# Fitting an antibody to the helical face of a TusE/DsrC/DsvC protein

Greasy and aromatic side chains lie among acids and bases on this mostly helical site, so a binder has to cover nonpolar surface without stranding the charges beside it. The target was a TusE/DsrC/DsvC family sulfur relay protein from Thermanaerosceptrum fracticalcis, and the binder was an antibody Fv. All structures and binding outcomes here were predicted from modelled interfaces, not measured.

Target: MAMARMDREGYLVDWSEWDEEVAQVLARDEGIEHLTEKHWLVISFIRNYYEDFQQIPSLRKICTHTGLNTLEIYRLFPSGPVRGPCRIAGLSSLSGC

Starting Fv: VH: QVQLVQSGAEVKKPGESVKVSCKASGYKPIGMLIHWVRQAPGQGLEWMGWIVIYVGNTQYNEKFKGRVTITADKSTSTAYMELSSLRSEDTAVYYCARLLFDIFYWGQGTTVTVSS VL: DIQMTQSPSSLSASVGDRVTITCKASQNIDDDLAWYQQKPGKAPKLLISSGSTLQSGVPSRFSGSGSGTDFTLTISSLQPEDFATYFCQQYYSNLLTFGQGTKVEIK

The two are predicted to dock like this:
Amino acid sequence: MAMARMDREGYLVDWSEWDEEVAQVLARDEGIEHLTEKHWLVISFIRNYYEDFQQIPSLRKICTHTGLNTLEIYRLFPSGPVRGPCRIAGLSSLSGC
Amino acid sequence: QVQLVQSGAEVKKPGESVKVSCKASGYKPIGMLIHWVRQAPGQGLEWMGWIVIYVGNTQYNEKFKGRVTITADKSTSTAYMELSSLRSEDTAVYYCARLLFDIFYWGQGTTVTVSS
Amino acid sequence: DIQMTQSPSSLSASVGDRVTITCKASQNIDDDLAWYQQKPGKAPKLLISSGSTLQSGVPSRFSGSGSGTDFTLTISSLQPEDFATYFCQQYYSNLLTFGQGTKVEIK
Repeated sequence: MAMARMDREGYLVDWSEWDEEVAQVLARDEGIEHLTEKHWLVISFIRNYYEDFQQIPSLRKICTHTGLNTLEIYRLFPSGPVRGPCRIAGLSSLSGC
Repeated sequence: QVQLVQSGAEVKKPGESVKVSCKASGYKPIGMLIHWVRQAPGQGLEWMGWIVIYVGNTQYNEKFKGRVTITADKSTSTAYMELSSLRSEDTAVYYCARLLFDIFYWGQGTTVTVSS
Repeated sequence: DIQMTQSPSSLSASVGDRVTITCKASQNIDDDLAWYQQKPGKAPKLLISSGSTLQSGVPSRFSGSGSGTDFTLTISSLQPEDFATYFCQQYYSNLLTFGQGTKVEIK
């Protein structure tokens, strides 16, 4: 199996290797069995935001751009409303996760 | 290029309904949040509600709750705003607007005239 | 709801004047404030996002400043094409609210 490379902290090494399958693998490691439409809304926003600004969006920006409130995002991402989806989006602590 | 194209002008009588469309194109991430805003002649802008096209969740301004319905067709990336029980004070230009990375992109506006 | 109070409601100015317009939010909105120019019969034109970020194609005589609750739009040297209505908009919340507008008229 051609698995994408992860660093010692479990983050994707090469941004270009990210795809839906990698996201599902990262999600399961985060305790998320299946990525739903609401999960993808957040993950896709973070990826696209980073592509344009080379920065991680704040929780408030995630809320205002996705229409989800903070409680909903916490329920979707158990490890944290920014760190969780940031990692699943293929970003790392070096990107500001 | 982010672009919002709205349906054409409408003339209505009191008590009728109007449905305005807003087709989004260009940059297409999953999840497209569209706001509806109106402006009566000589007046300021008034927020009506929003929808996330690909999820269908909405929120409405309480002033319009019960008269406004916002829907979407995700296969065409189109949002719709329907305002029922029209009154003469509903005469306005209706805009859709999309928030994308702290920038609002506006449709060209749809003039709705309600006259007896 | 976050109330946006804009002042003045109108002003008269001459070409070349420095014009300032203020917008006050009823609560902290960080820098999530936009400034628009609107001419009769036209859609609003975005001038400033994020309180101070000048949009592409907007002349450098326009500037925005402020954060939190108090924001200012400045036109450093008014030009004939700048006679229009200007308004602020907060997007800190998805319940969008707008200032009532400032009509800038020729003196």

Numbering runs sequentially along each chain. Each candidate was made from the template, the best design so far, and compared with it.

## The light chain beside target R60 and T64

The first candidate changed light-chain D to Y at position 32 and Y to M at position 92. D32 had formed salt bridges with target R60 and K61, and Y92 had rested against R60. The modelled interaction got weaker, and no reliable pose emerged. Losing an acid beside two bases was a plausible cause, though either substitution could have been responsible.

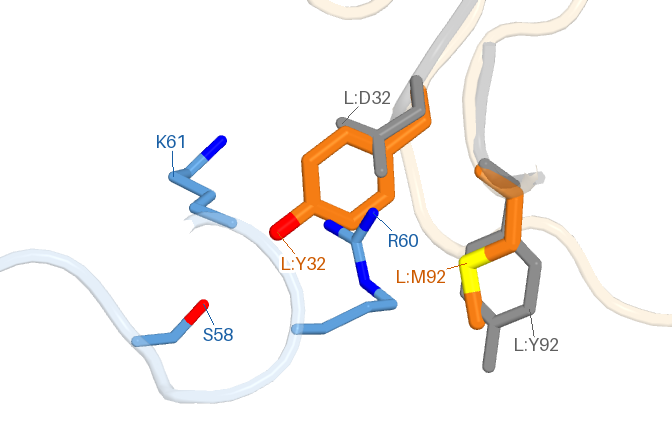
Light-chain D to Y at position 32 and Y to M at position 92, overlaid on the template's pose near target R60 and K61, with old side chains gray, new ones orange and target residues blue. Here and below, any dashes link polar atoms that lie close in one sampled model; the discussion ignores those that don't recur across predictions.

Next came light-chain N to E at position 94, where N had leaned on target T64. This weakened the modelled interaction and left the pose uncertain. A carboxylate may have been poorly suited to the neutral end of a helix, where backbone carbonyls are exposed.

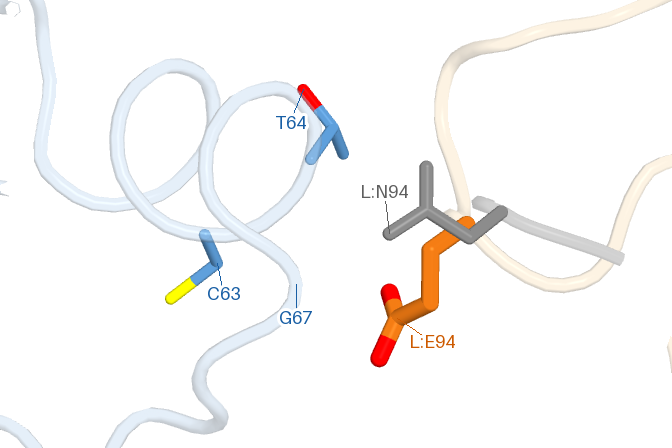
Light-chain N to E at position 94, with target C63, T64 and G67.

## The heavy-chain loops around target H65

Heavy-chain L to I at position 99 was paired with light-chain Y to F at position 92. L99 had covered target T64 and H65, while Y92 met R60. The modelled interaction came out weaker, without a dependable pose. Isoleucine branches nearer the backbone and may have fitted poorly, but it was not tested alone.

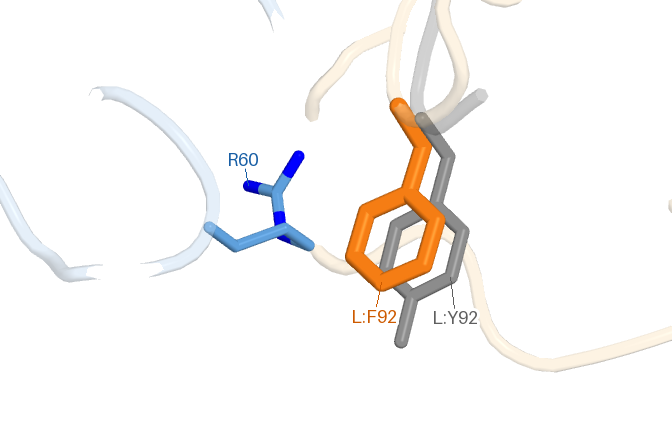
Light-chain Y to F at position 92, overlaid on the template's pose beside target R60.

Another candidate combined heavy-chain Y to W at position 27 with L to Y at position 99. Y27 had only grazed target N48 and D52; L99 lay against T64 and H65. The result was a weaker modelled interaction and no trustworthy placement. Both side chains grew, so crowding was one possible explanation.

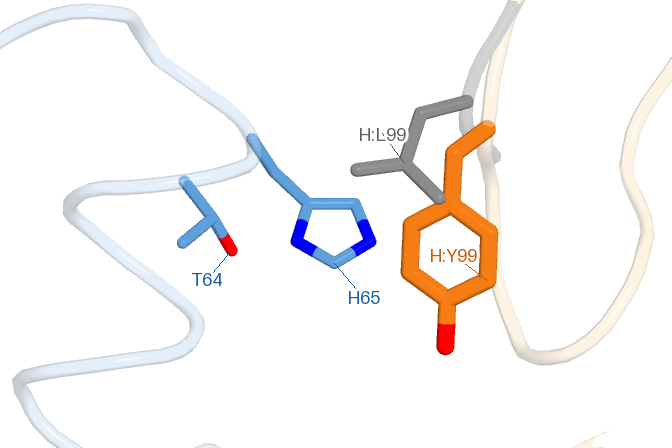
Heavy-chain L to Y at position 99, overlaid on the template's pose near target T64 and H65.

Heavy-chain D to W at position 102 came with light-chain D to Y at position 30. D102 had paired with target K61 and hydrogen-bonded through its backbone to H65, and D30 had paired with R60. The modelled interaction weakened, and the Fv could not be placed with confidence. Aromatic rings probably could not make up for the lost salt bridges.

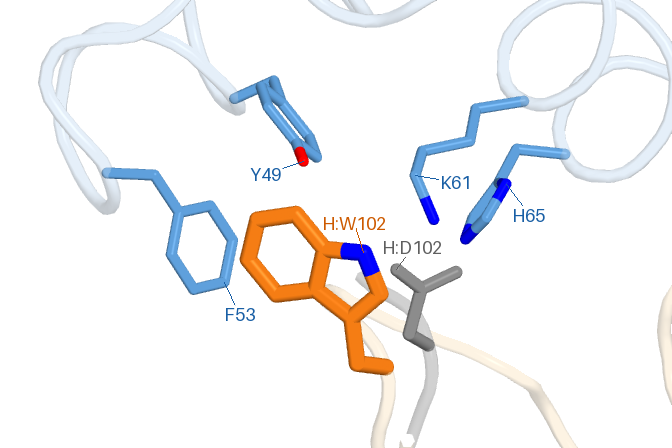
Heavy-chain D to W at position 102, overlaid on the template's pose among target Y49, F53, K61 and H65.

The next substitutions were heavy-chain V to M at position 52, which had touched target L41, and D to T at position 102, the partner of K61. Again the modelled interaction got weaker and the pose was unresolved. Threonine is compact but uncharged, which pointed to the missing acid, although methionine may have contributed.

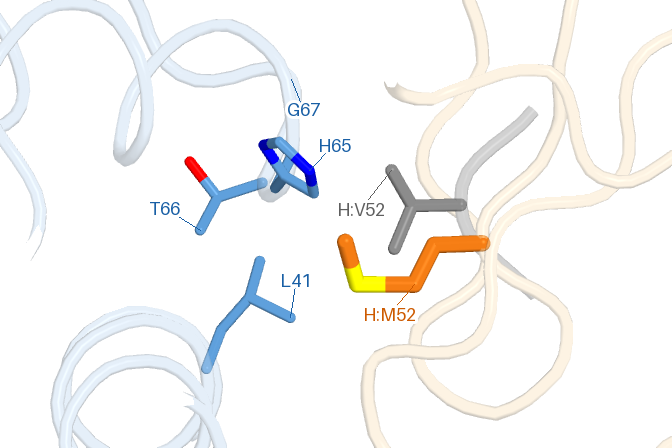
Heavy-chain V to M at position 52, overlaid on the template's pose near target L41 and H65.

Heavy-chain L to T at position 100 was then joined with F to Y at position 101. L100 had brushed target H65. F101 had nestled among F45, N48, Y49 and F53, its backbone bonded to H65. The modelled interaction got stronger, and this candidate became the template. T100 remained marginal, while Y101 kept the aromatic contacts and added hydrogen bonds to target D52 and the N48 backbone. Its hydroxyl likely suited the polar rim of this patch, though the pairing prevented firm credit.

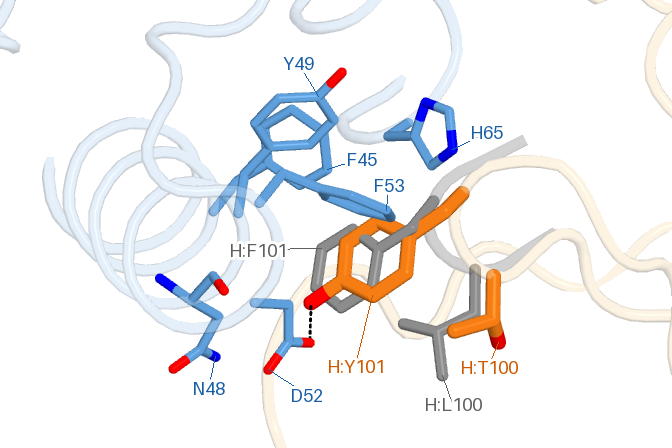
Heavy-chain L to T at position 100 and F to Y at position 101, with target F45, N48, Y49, D52, F53 and H65.

## The edges of the site

Heavy-chain N to D at position 57 altered a residue that had hydrogen-bonded to the target G67 backbone. It strengthened the modelled interaction and was carried forward. D57 formed a salt bridge with target K38, apparently worth more than the costs: it sat near the like-charged target E72, and heavy-chain V55 lost contact with K38.

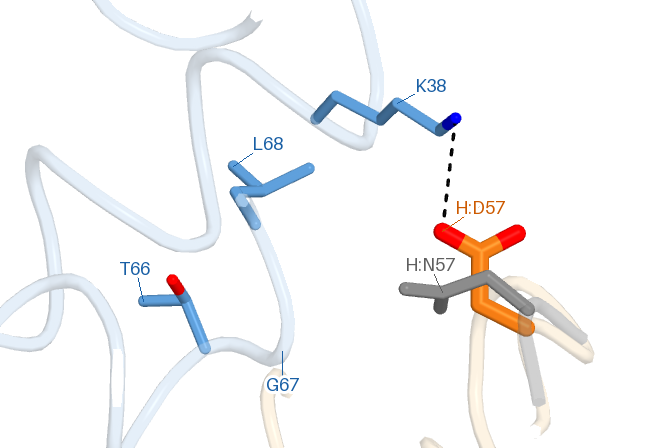
Heavy-chain N to D at position 57, with target K38 and G67.

The following candidate made heavy-chain K to Y at position 28 and G to D at position 31. K28 had skimmed target N48 and E51, and G31 had skimmed L41 and H65. A weaker modelled interaction resulted. Y28 found no stable partner, and D31 pressed against L41. Putting charge against a greasy side chain may have been costly, as may removing a base near E51.

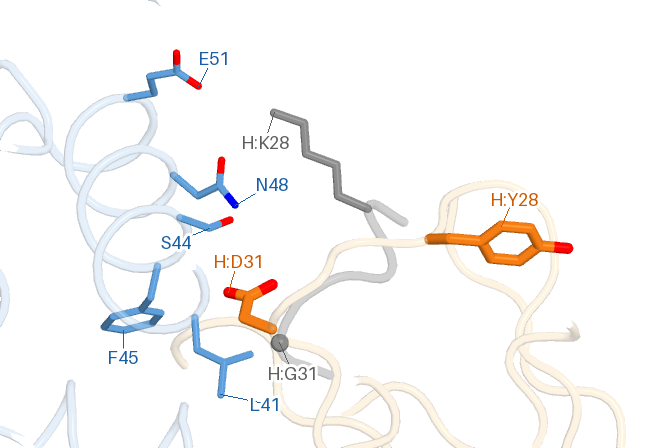
Heavy-chain K to Y at position 28 and G to D at position 31, with target L41, N48 and E51.

Light-chain N to Q at position 94 lengthened an amide that now both touched target T64 and bonded to its backbone. The modelled interaction was essentially unchanged, so N stayed. Q94 reached the backbones of target C63, G67 and L68, but these bonds brought no net gain. Its tolerance suggested that glutamate's problem had been charge rather than length.

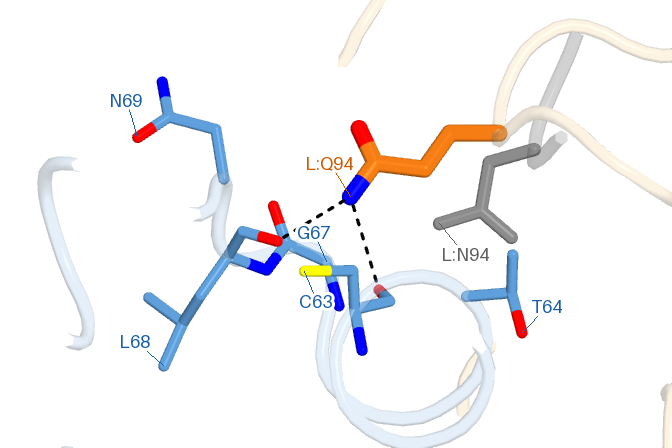
Light-chain N to Q at position 94, with target C63, T64, G67 and L68.

Heavy-chain G to D at position 31 returned, alongside Y to L at position 54. G31 had lain at the fringe of target L41 and H65, and Y54 at the fringe of E37. The modelled interaction held about level, and the template stood. L54 settled against E37 and L41, D31 scarcely met L41, and light-chain N94 lost its bond to T64. Gains and losses may have cancelled.

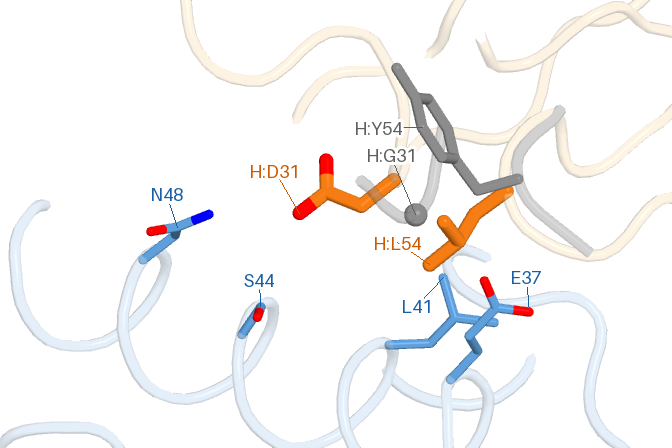
Heavy-chain G to D at position 31 and Y to L at position 54, with target E37 and L41.

## The aromatic patch and its neighbours

Heavy-chain Y to S at position 101 removed the ring lying against target F45, Y49, D52 and F53. The modelled interaction got weaker. Serine still bonded to D52 and touched F53, but lost F45, Y49 and the bonds to N48 and H65. New contacts elsewhere, including heavy-chain D102 against F53, did not compensate. A hydroxyl without the ring seemed insufficient.

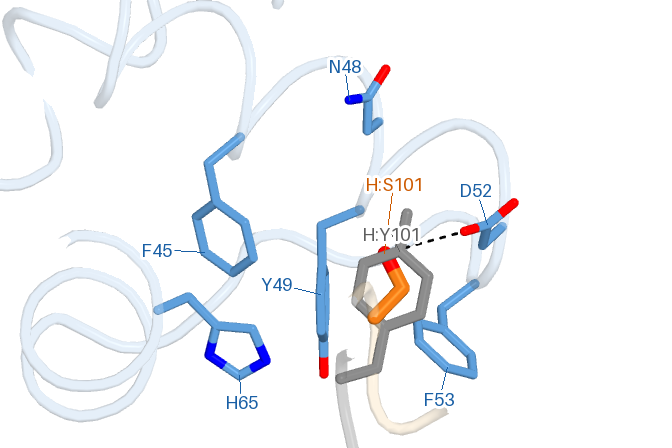
Heavy-chain Y to S at position 101, with target F45, Y49, D52 and F53.

Heavy-chain K to Y at position 28 was next combined with Y to L at position 54. The old residues had made only glancing contacts, K28 with target N48 and E51, and Y54 with E37. Little changed in the modelled interaction, and neither substitution was kept. Y28 touched and hydrogen-bonded to N48, and L54 again met E37 and L41. These contacts did not explain the absence of a gain.

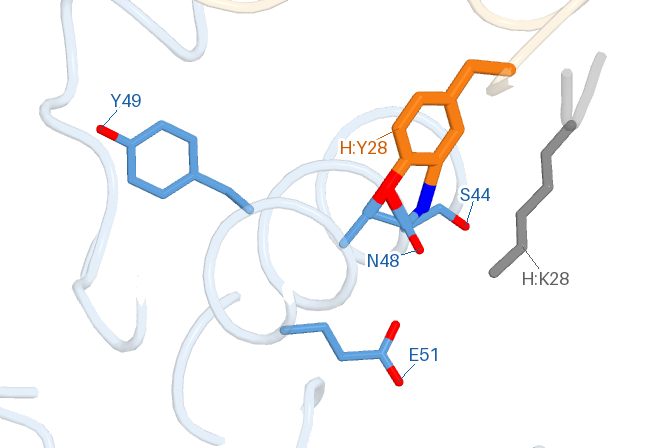
Heavy-chain K to Y at position 28, with target N48 and E51.

## From the target's G67 loop to L41

Heavy-chain L to H at position 33 replaced a residue in light contact with target T64, H65, T66 and G67. The modelled interaction became far weaker, with no credible pose. A polar ring may have fitted badly here, or leucine may have supported the surrounding antibody loops. Sparse contacts had not made the position free to change.

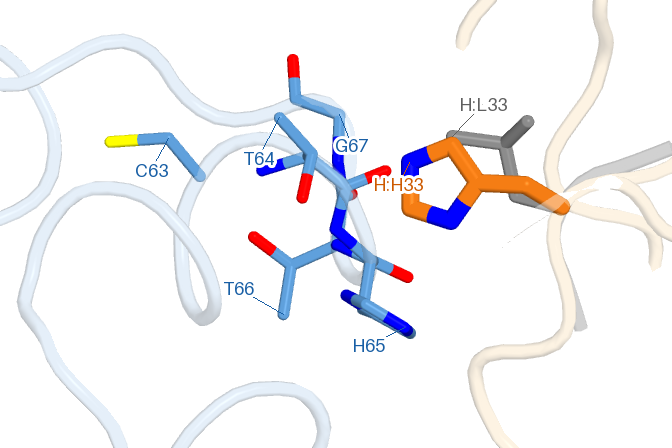
Heavy-chain L to H at position 33, overlaid on the template's pose beside target T64 through G67.

Heavy-chain Y to L at position 54 was then paired with T to L at position 100, restoring the original leucine. Y54 had grazed target E37, and T100 had grazed H65. This time the modelled interaction got stronger, giving a new template. L54 lay against E37 and L41, while L100 still made little contact. Better nonpolar packing at 54 and support of the loop at 100 were both plausible, and neither was isolated.

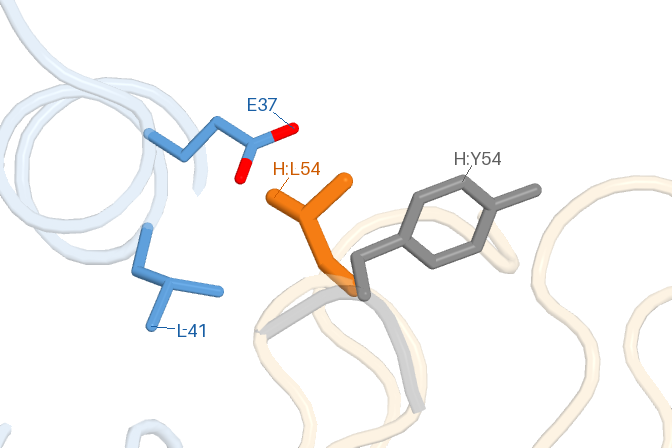
Heavy-chain Y to L at position 54, with target E37 and L41.

## The light chain at target R60

Light-chain Y to F at position 92 removed the hydroxyl from the ring resting on target R60. The modelled interaction stayed about the same, and Y was retained. F92 made the same contact, suggesting that the hydroxyl was dispensable and that heavy-chain I99 had been the likelier problem in their earlier pairing.

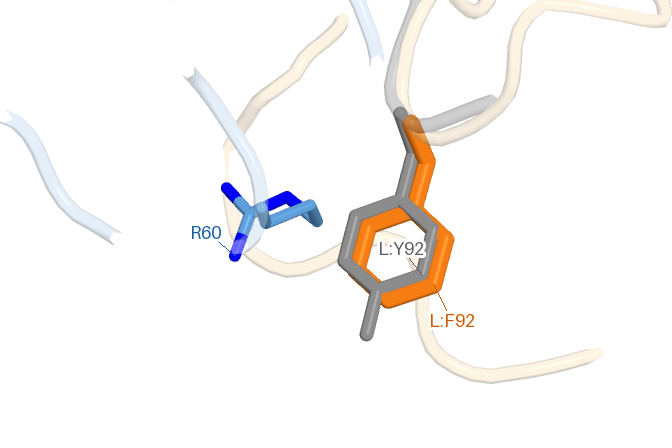
Light-chain Y to F at position 92, with target R60.

## What this target wants

The best design differed from the start by heavy-chain Y to L at position 54, N to D at position 57 and F to Y at position 101. Its modelled interaction was far stronger, and its predicted pose was confident.

Final Fv: VH: QVQLVQSGAEVKKPGESVKVSCKASGYKPIGMLIHWVRQAPGQGLEWMGWIVILVGDTQYNEKFKGRVTITADKSTSTAYMELSSLRSEDTAVYYCARLLYDIFYWGQGTTVTVSS VL: DIQMTQSPSSLSASVGDRVTITCKASQNIDDDLAWYQQKPGKAPKLLISSGSTLQSGVPSRFSGSGSGTDFTLTISSLQPEDFATYFCQQYYSNLLTFGQGTKVEIK

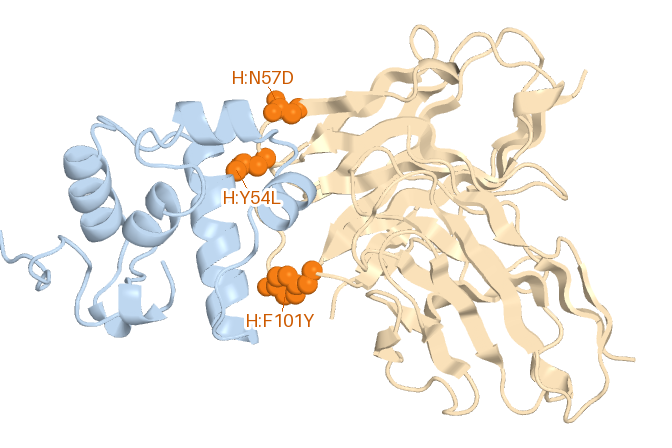
The final complex, with the target pale blue, the binder pale orange and the changed side chains as orange spheres.

The predictions favored a hydroxyl-bearing ring at heavy-chain 101, covering target F45, Y49 and F53 while bonding to N48 and D52. They favored acids facing the target's bases: heavy-chain D57 at K38, heavy-chain D102 at K61, and light-chain D30 and D32 at R60. Heavy-chain K28 and K74 met target E51 and E37 in turn.

Between these charges, the preferred design used aliphatic side chains, with heavy-chain V52, L54 and V55 around target L41, L99 against H65, and L33 left intact. Light-chain 92 accepted either Y or F, and 94 either neutral amide.

The predictions argued against serine at heavy-chain 101, glutamate at light-chain 94 and especially histidine at heavy-chain 33. Less certainly, since those substitutions came in pairs, they discouraged replacing heavy-chain L99 or the acids facing target R60 and K61.